# Side-chain replacements in a minibinder against an MCE family protein

The target is an MCE family protein from Sphingobacteriaceae.

Target sequence: MNWVTAGGAVTVDPLTGYPIPGAPGVAKSVPCRFHLGGVKIFKNQDNTTINQVGRIRLDAGVELPQVGQIIDIPGQFNGKVQDIYRGQLSYRIDV

Starting minibinder: SIRRRVTTQTRALNSLVAAGREDERTLRRYKTVRTALERILTDAQAAGRSDENLRLIKQADNALFDTEQMIEKTEAAVAAANS

Every verdict on binding comes from a predicted interface, so structures and outcomes alike are computed, not measured.

1. With the starting design as the reference, the best design so far, what does Q69H in binder helix 3 do? It is predicted to impair binding. Q69 hydrogen-bonds to target R57 and rests against target L89, whereas the histidine variant cannot be placed reliably. A rigid ring may fit here less readily than a flexible amide, though there are no new contacts to confirm this. Q69 stays.

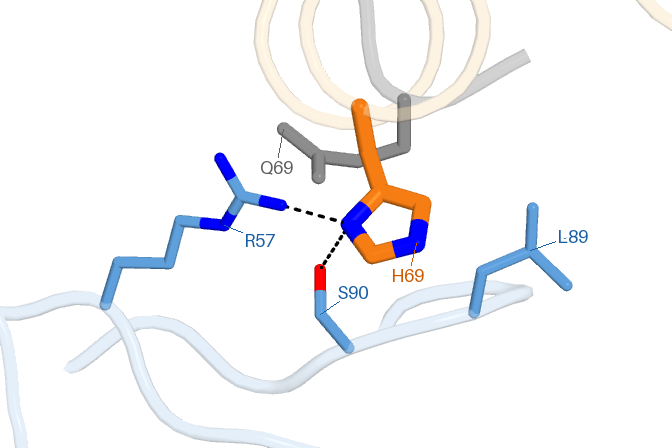
Q69H beside target R57, L89 and S90, with the old side chain in gray, the new one in orange and target residues in blue. Each close-up shows one of several predicted models, with close polar atoms joined by dashes; only those that persist from model to model count as bonds in the text.

2. How does D43E, in binder helix 2, compare with the reference? It is predicted to be neutral. The replacement keeps the negative charge and adds one methylene, and neither side chain touches the target consistently, which probably explains the indifference. It is not adopted.

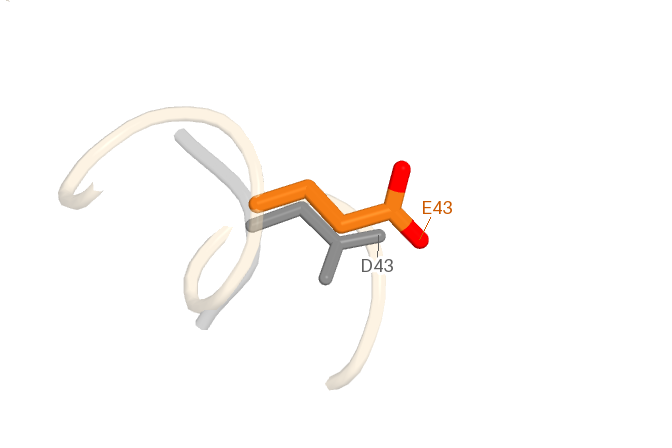
D43E, with no target residue near enough to be drawn.

3. What follows from making K58Q and N62D together in helix 3? The predicted effect is strongly negative. In the reference, K58 lies against target F42 and forms salt bridges with target D83 and D94, while N62 touches target Y85 and hydrogen-bonds to target R92. The pair makes this stretch more negative, but the variant has no dependable pose, and this step cannot divide the blame. Both are discarded.

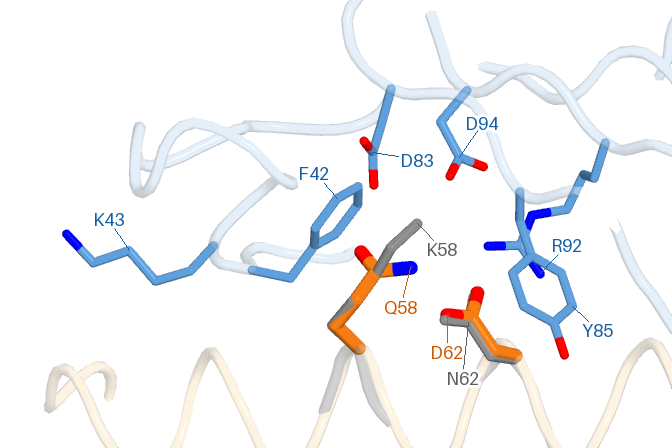
K58Q and N62D laid onto the reference pose, with target F42, K43, D83, Y85, R92 and D94.

4. How does the binder fare with R55K and M70W, both in helix 3? It comes out far ahead in the prediction. Binder K55 still leans on target K43 but lacks the arginine's hydrogen bond to target N47. W70 keeps methionine's contact with target L89 and adds a hydrogen bond to target Q88. Elsewhere, binder N14 gains a hydrogen bond to that same glutamine, and binder F65 meets target R57. Tryptophan's broad nonpolar ring and NH donor plausibly suit a leucine next to a glutamine, although neither replacement is tested alone. Both enter the new reference.

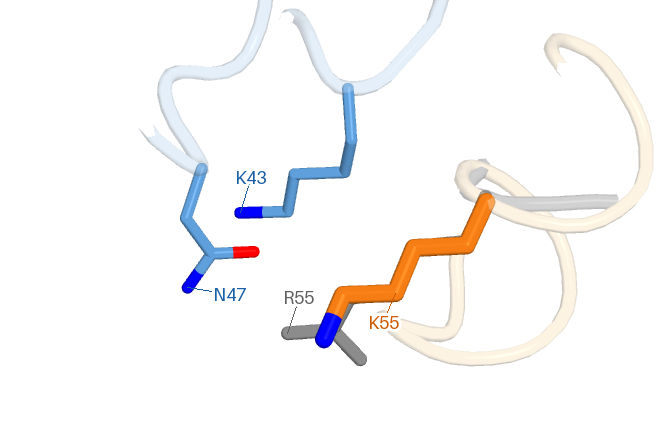
Binder R55K with target K43 and N47.

5. What happens when R49E reverses a charge in the binder loop before helix 3? Predicted binding is essentially unchanged. R49 only grazes target I41 in this reference, so there seems little to lose. E49 sits against I41, and binder Q45 picks up target V39 and the backbone of target K40, but binder L54 and K55 leave target F42 and K43, respectively. The gains and losses may cancel, and R49 is retained.

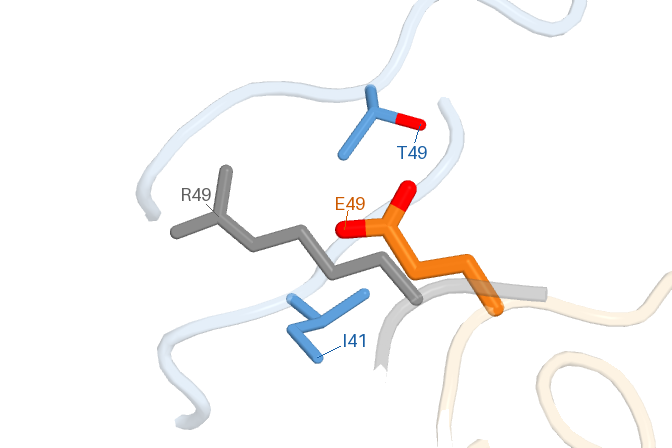
R49E with target I41 and T49.

6. Does L13F in helix 1 make a difference? The variant comes out level in the prediction. Leucine just brushes target Q88, and the larger phenylalanine makes fuller contact, but binder N14 loses its hydrogen bond to that residue. This looks like an even trade of polar contact for packing, and the reference stands.

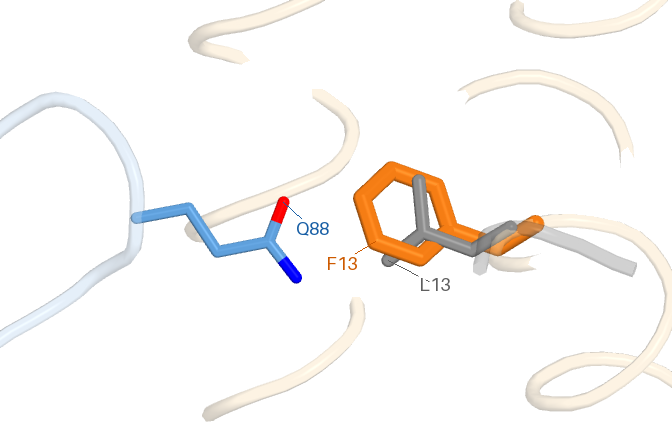
L13F with target Q88.

7. What does N62D in helix 3 do by itself? Its predicted effect is negligible. Aspartate stays against target Y85 and turns the hydrogen bond with target R92 into a salt bridge, while binder L54 gains a backbone hydrogen bond to target K43. The cost of stripping water from a charge may offset these gains. The result casts suspicion on K58Q, or the combination, in step 3, although the reference has changed since then. N62 remains.

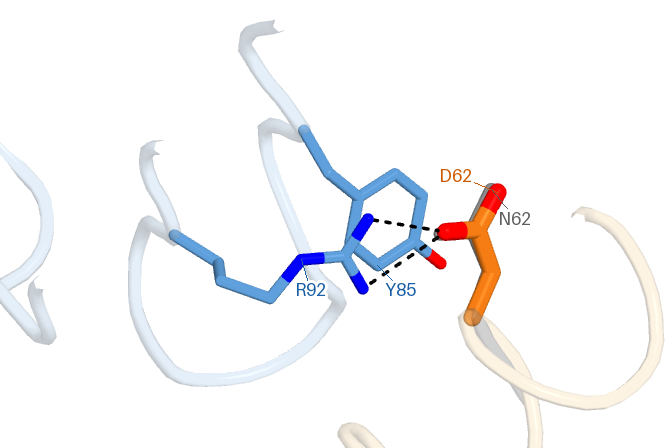
N62D with target Y85 and R92.

8. Where do L54A and Q69D, toward opposite ends of helix 3, leave the design? Together they are predicted to be neutral. L54 touches target I41, F42 and K43, of which the small alanine keeps only F42, and binder D51 loses its salt bridge to target K43. D69 holds on to target L89, replaces the hydrogen bond to target R57 with a salt bridge and adds a hydrogen bond to target S90. Polar gains at one end may compensate for lost packing at the other. Neither is carried forward.

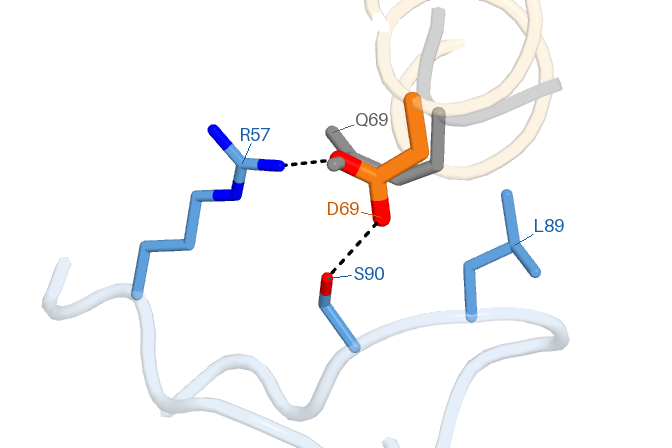
Q69D with target R57, L89 and S90.

9. What comes of shortening a helix 3 side chain with K58S? It is predicted to improve binding. Lysine touches target F42 and pairs with target D83 and D94, but it also brings a positive charge close to target R92. Serine gives all this up and settles against target K40. Binder R49 now hydrogen-bonds to target T49 and N51, and binder Q45 reaches target V39, though binder D61 loses a salt bridge to target R55. Removing bulk and repulsion may let the binder seat itself better, outweighing the lost bridges. Since K58Q also removes the charge, serine's small size may matter. This variant becomes the reference.

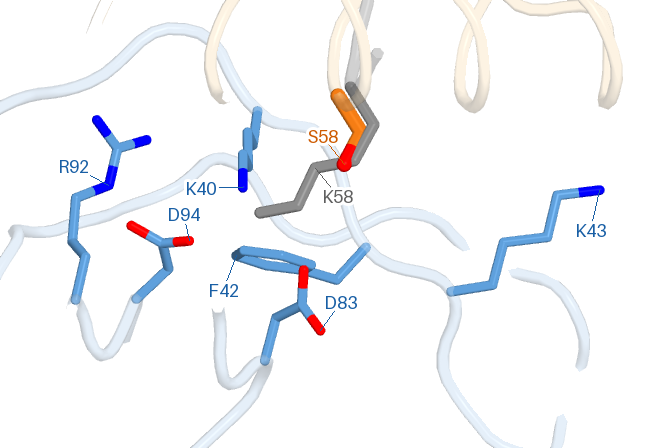
K58S with target K40, F42, K43, D83, R92 and D94.

10. How do Q45V in helix 2 and D66W in helix 3 perform together? They are predicted to be severely deleterious. Q45 contacts target V39, while D66 lies against target Y85 and Q88, hydrogen-bonding to the tyrosine and to the glutamine's backbone. No trustworthy pose emerges for the variant. A bulky indole cannot accept hydrogen bonds as a carboxylate does, and valine is less suited to a helix than glutamine, so either could contribute. Both are dropped.

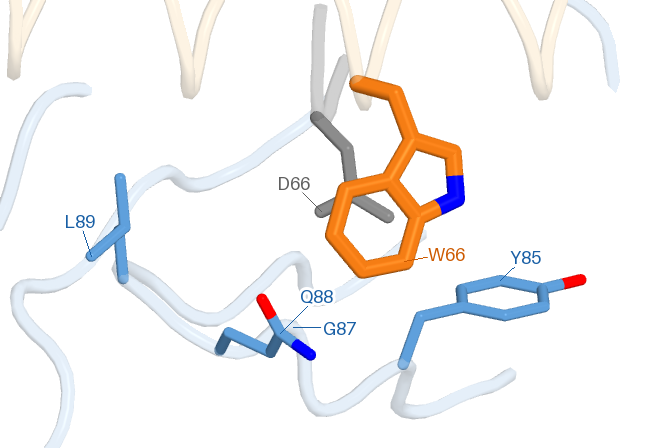
D66W with target Y85, G87, Q88 and L89.

11. What is the effect of R49G in the binder loop? The variant falls behind in the prediction. Arginine now lies along target I41 as well as bonding to target T49 and N51, whereas glycine offers only a backbone hydrogen bond to target K43. Binder L54, I57 and S58 also lose packing, and new salt bridges from binder D61 apparently do not compensate. Set beside step 5, this suggests that the arginine matters once it engages the target, as it does after K58S. R49 is kept.

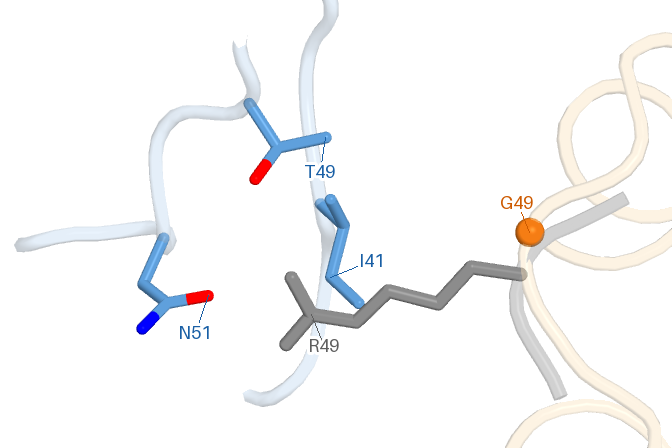
R49G with target I41, T49 and N51.

12. And if glycine goes into the middle of helix 3, as D61G? The predicted effect is negative. D61 fits against target V39 and K40 and forms a salt bridge with target R92, while glycine scarcely reaches R92. Binder Q45 also leaves target V39, and binder R49 loses its hydrogen bonds. The missing side chain is a likely cause, perhaps compounded by glycine's tendency to loosen helices. The reference is unchanged.

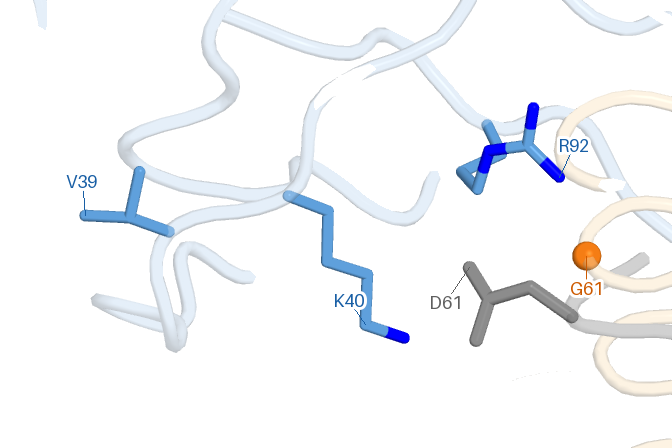
D61G with target V39, K40 and R92.

13. How does N62D behave now that helix 3 carries S58? It is again predicted to be neutral. Here N62 hydrogen-bonds to target K40 and touches target Y85. Aspartate keeps the tyrosine contact and forms salt bridges with target K40 and R92, but also sits near the negative target D94. Attraction and repulsion may balance in this patch of mixed charge, and asparagine stays.

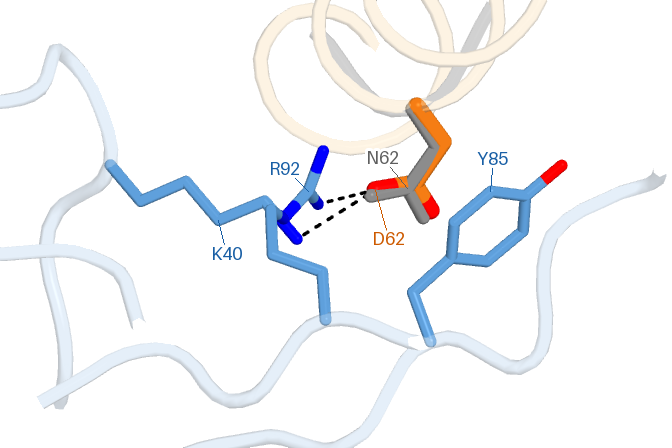
N62D with target K40, Y85 and R92.

14. What results from pairing N62F with W70T in helix 3? The pair is predicted to impair binding greatly. F62 lies against target Y85 and R92 but cannot make asparagine's hydrogen bond to target K40. T70 lacks tryptophan's bond to target Q88 and hardly reaches target L89. Binder R49 loses its hydrogen bonds too. The result fits a useful role for W70, but a nonpolar ring among charged residues could also be costly. Neither replacement is kept.

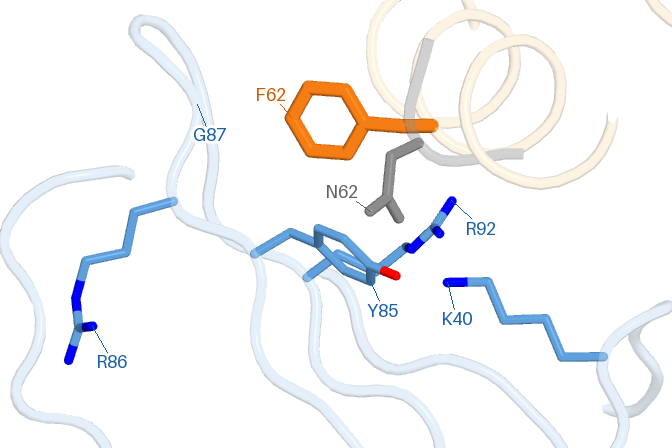
N62F with target K40, Y85, R86, G87 and R92.

15. How does the design respond to N14L in helix 1 plus R49W in the loop? It comes out behind in the prediction. Leucine cannot reproduce N14's hydrogen bond to target Q88. W49 still covers target I41 and makes a backbone hydrogen bond to target K43, but the bonds to target T49 and N51 vanish. Binder L54, I57 and S58 lose the same packing as with R49G, which hints at a shared cause without clearing N14L. The reference holds.

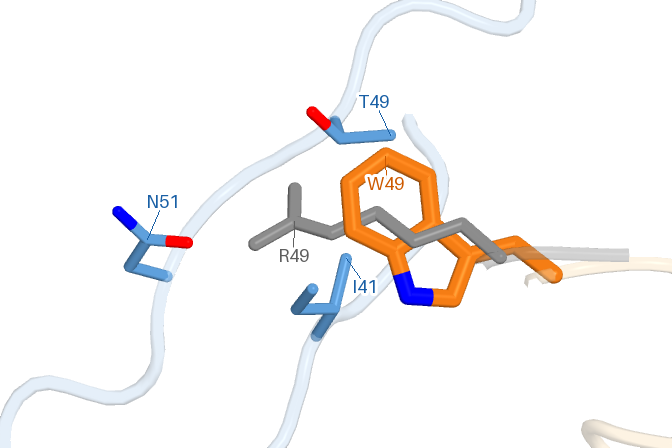
R49W with target I41, T49 and N51.

16. What does D61E, which lengthens an acid in helix 3, do? It is predicted to be deleterious. Glutamate still touches target K40 but loses aspartate's contact with target V39 and its salt bridge to target R92. Binder S58 and N62 also lose interactions with target K40. Together with D61G, this suggests that the site needs a carboxylate at aspartate's particular reach, so charge alone is not enough. D61 is retained.

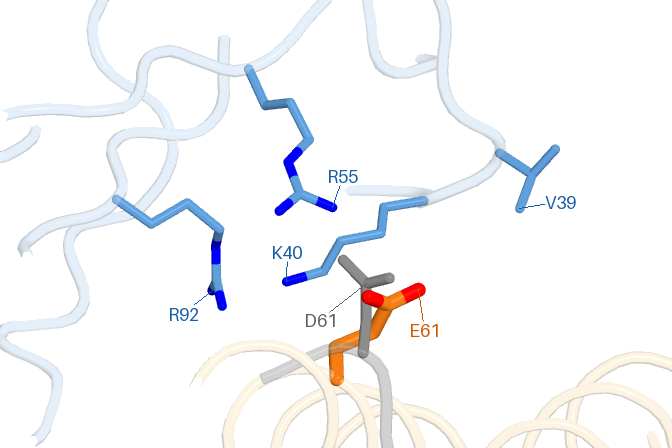
D61E with target V39, K40, R55 and R92.

17. What if helix 3 takes both S58K and Q69H? The predicted effect is large and negative. The restored lysine regains target F42, D83 and D94, along with its uneasy closeness to target R92, and the contacts that binder Q45 and R49 gained in step 9 disappear. H69 keeps the hydrogen bond to target R57 and touches target L89 and S90, so its contacts reveal no defect. Steps 1 and 9 nevertheless suggest that both replacements carry a cost, and both are rejected.

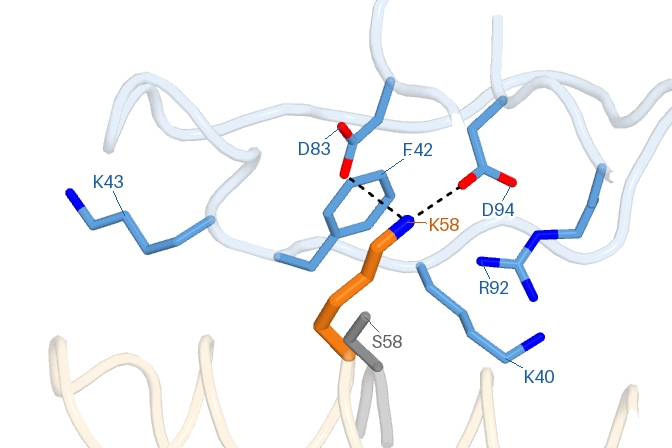
S58K with target K40, F42, K43, D83, R92 and D94.

18. How do D66P and Q69A in helix 3 compare with the reference? They come out far behind in the prediction. P66 still touches target Y85 but loses the hydrogen bonds to it and to the backbone of target Q88. A69 keeps target L89 but cannot bond to target R57, and binder N14 loses its bond to target Q88. Proline may also distort the helix, though the two replacements cannot be separated here. Neither is adopted.

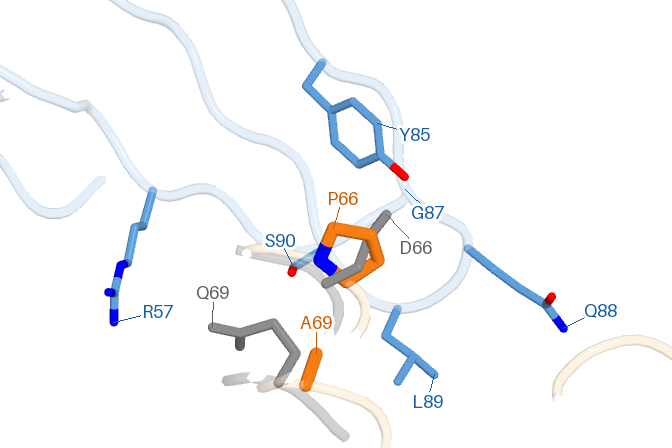
D66P and Q69A with target R57, Y85, G87, Q88, L89 and S90.

The best design overall is the reference set in step 9, which carries R55K, K58S and M70W and is predicted to bind far better than the start.

Final sequence: SIRRRVTTQTRALNSLVAAGREDERTLRRYKTVRTALERILTDAQAAGRSDENLKLISQADNALFDTEQWIEKTEAAVAAANS

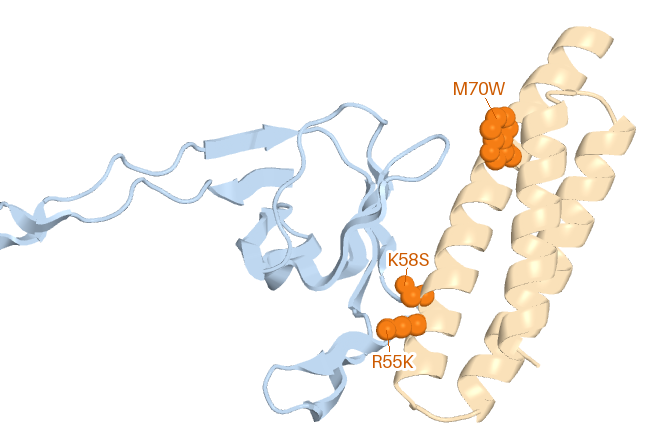
The final complex, with the target in pale blue, the binder in pale orange and the side chains from R55K, K58S and M70W as orange spheres.

The predictions favor an interface carried by binder helix 3. At one end, binder D51 pairs with target K43, and the nonpolar binder L54 and I57 cover target I41 and V39. In the middle, the favored binder residues are a small serine at 58 against target K40, aspartate at 61 facing target R92, and asparagine or aspartate at 62. Binder F65, never varied, spreads its aromatic ring over target R57, Y85 and S90 to R92.

Farther along, the best model uses binder D66 to accept hydrogen bonds from target Y85 and Q88, Q69 and E72 to engage target R57, and W70 to span target Q88 and L89. Aspartate also appears tolerable at 69, and the evidence for 66 and 70 comes only from paired replacements. Outside this helix, binder N14 bonds to target Q88, and arginine is favored at 49 once S58 is present.

The predictions argue against lysine at binder position 58, glycine or glutamate at 61, histidine at 69 and glycine at 49. Less directly, they disfavor glutamine at 58, phenylalanine at 62, tryptophan or proline at 66, threonine at 70 and tryptophan at 49. On this surface of mixed charge, an extra salt bridge does not by itself improve predicted binding, and side-chain length and neighboring charges appear to matter as much.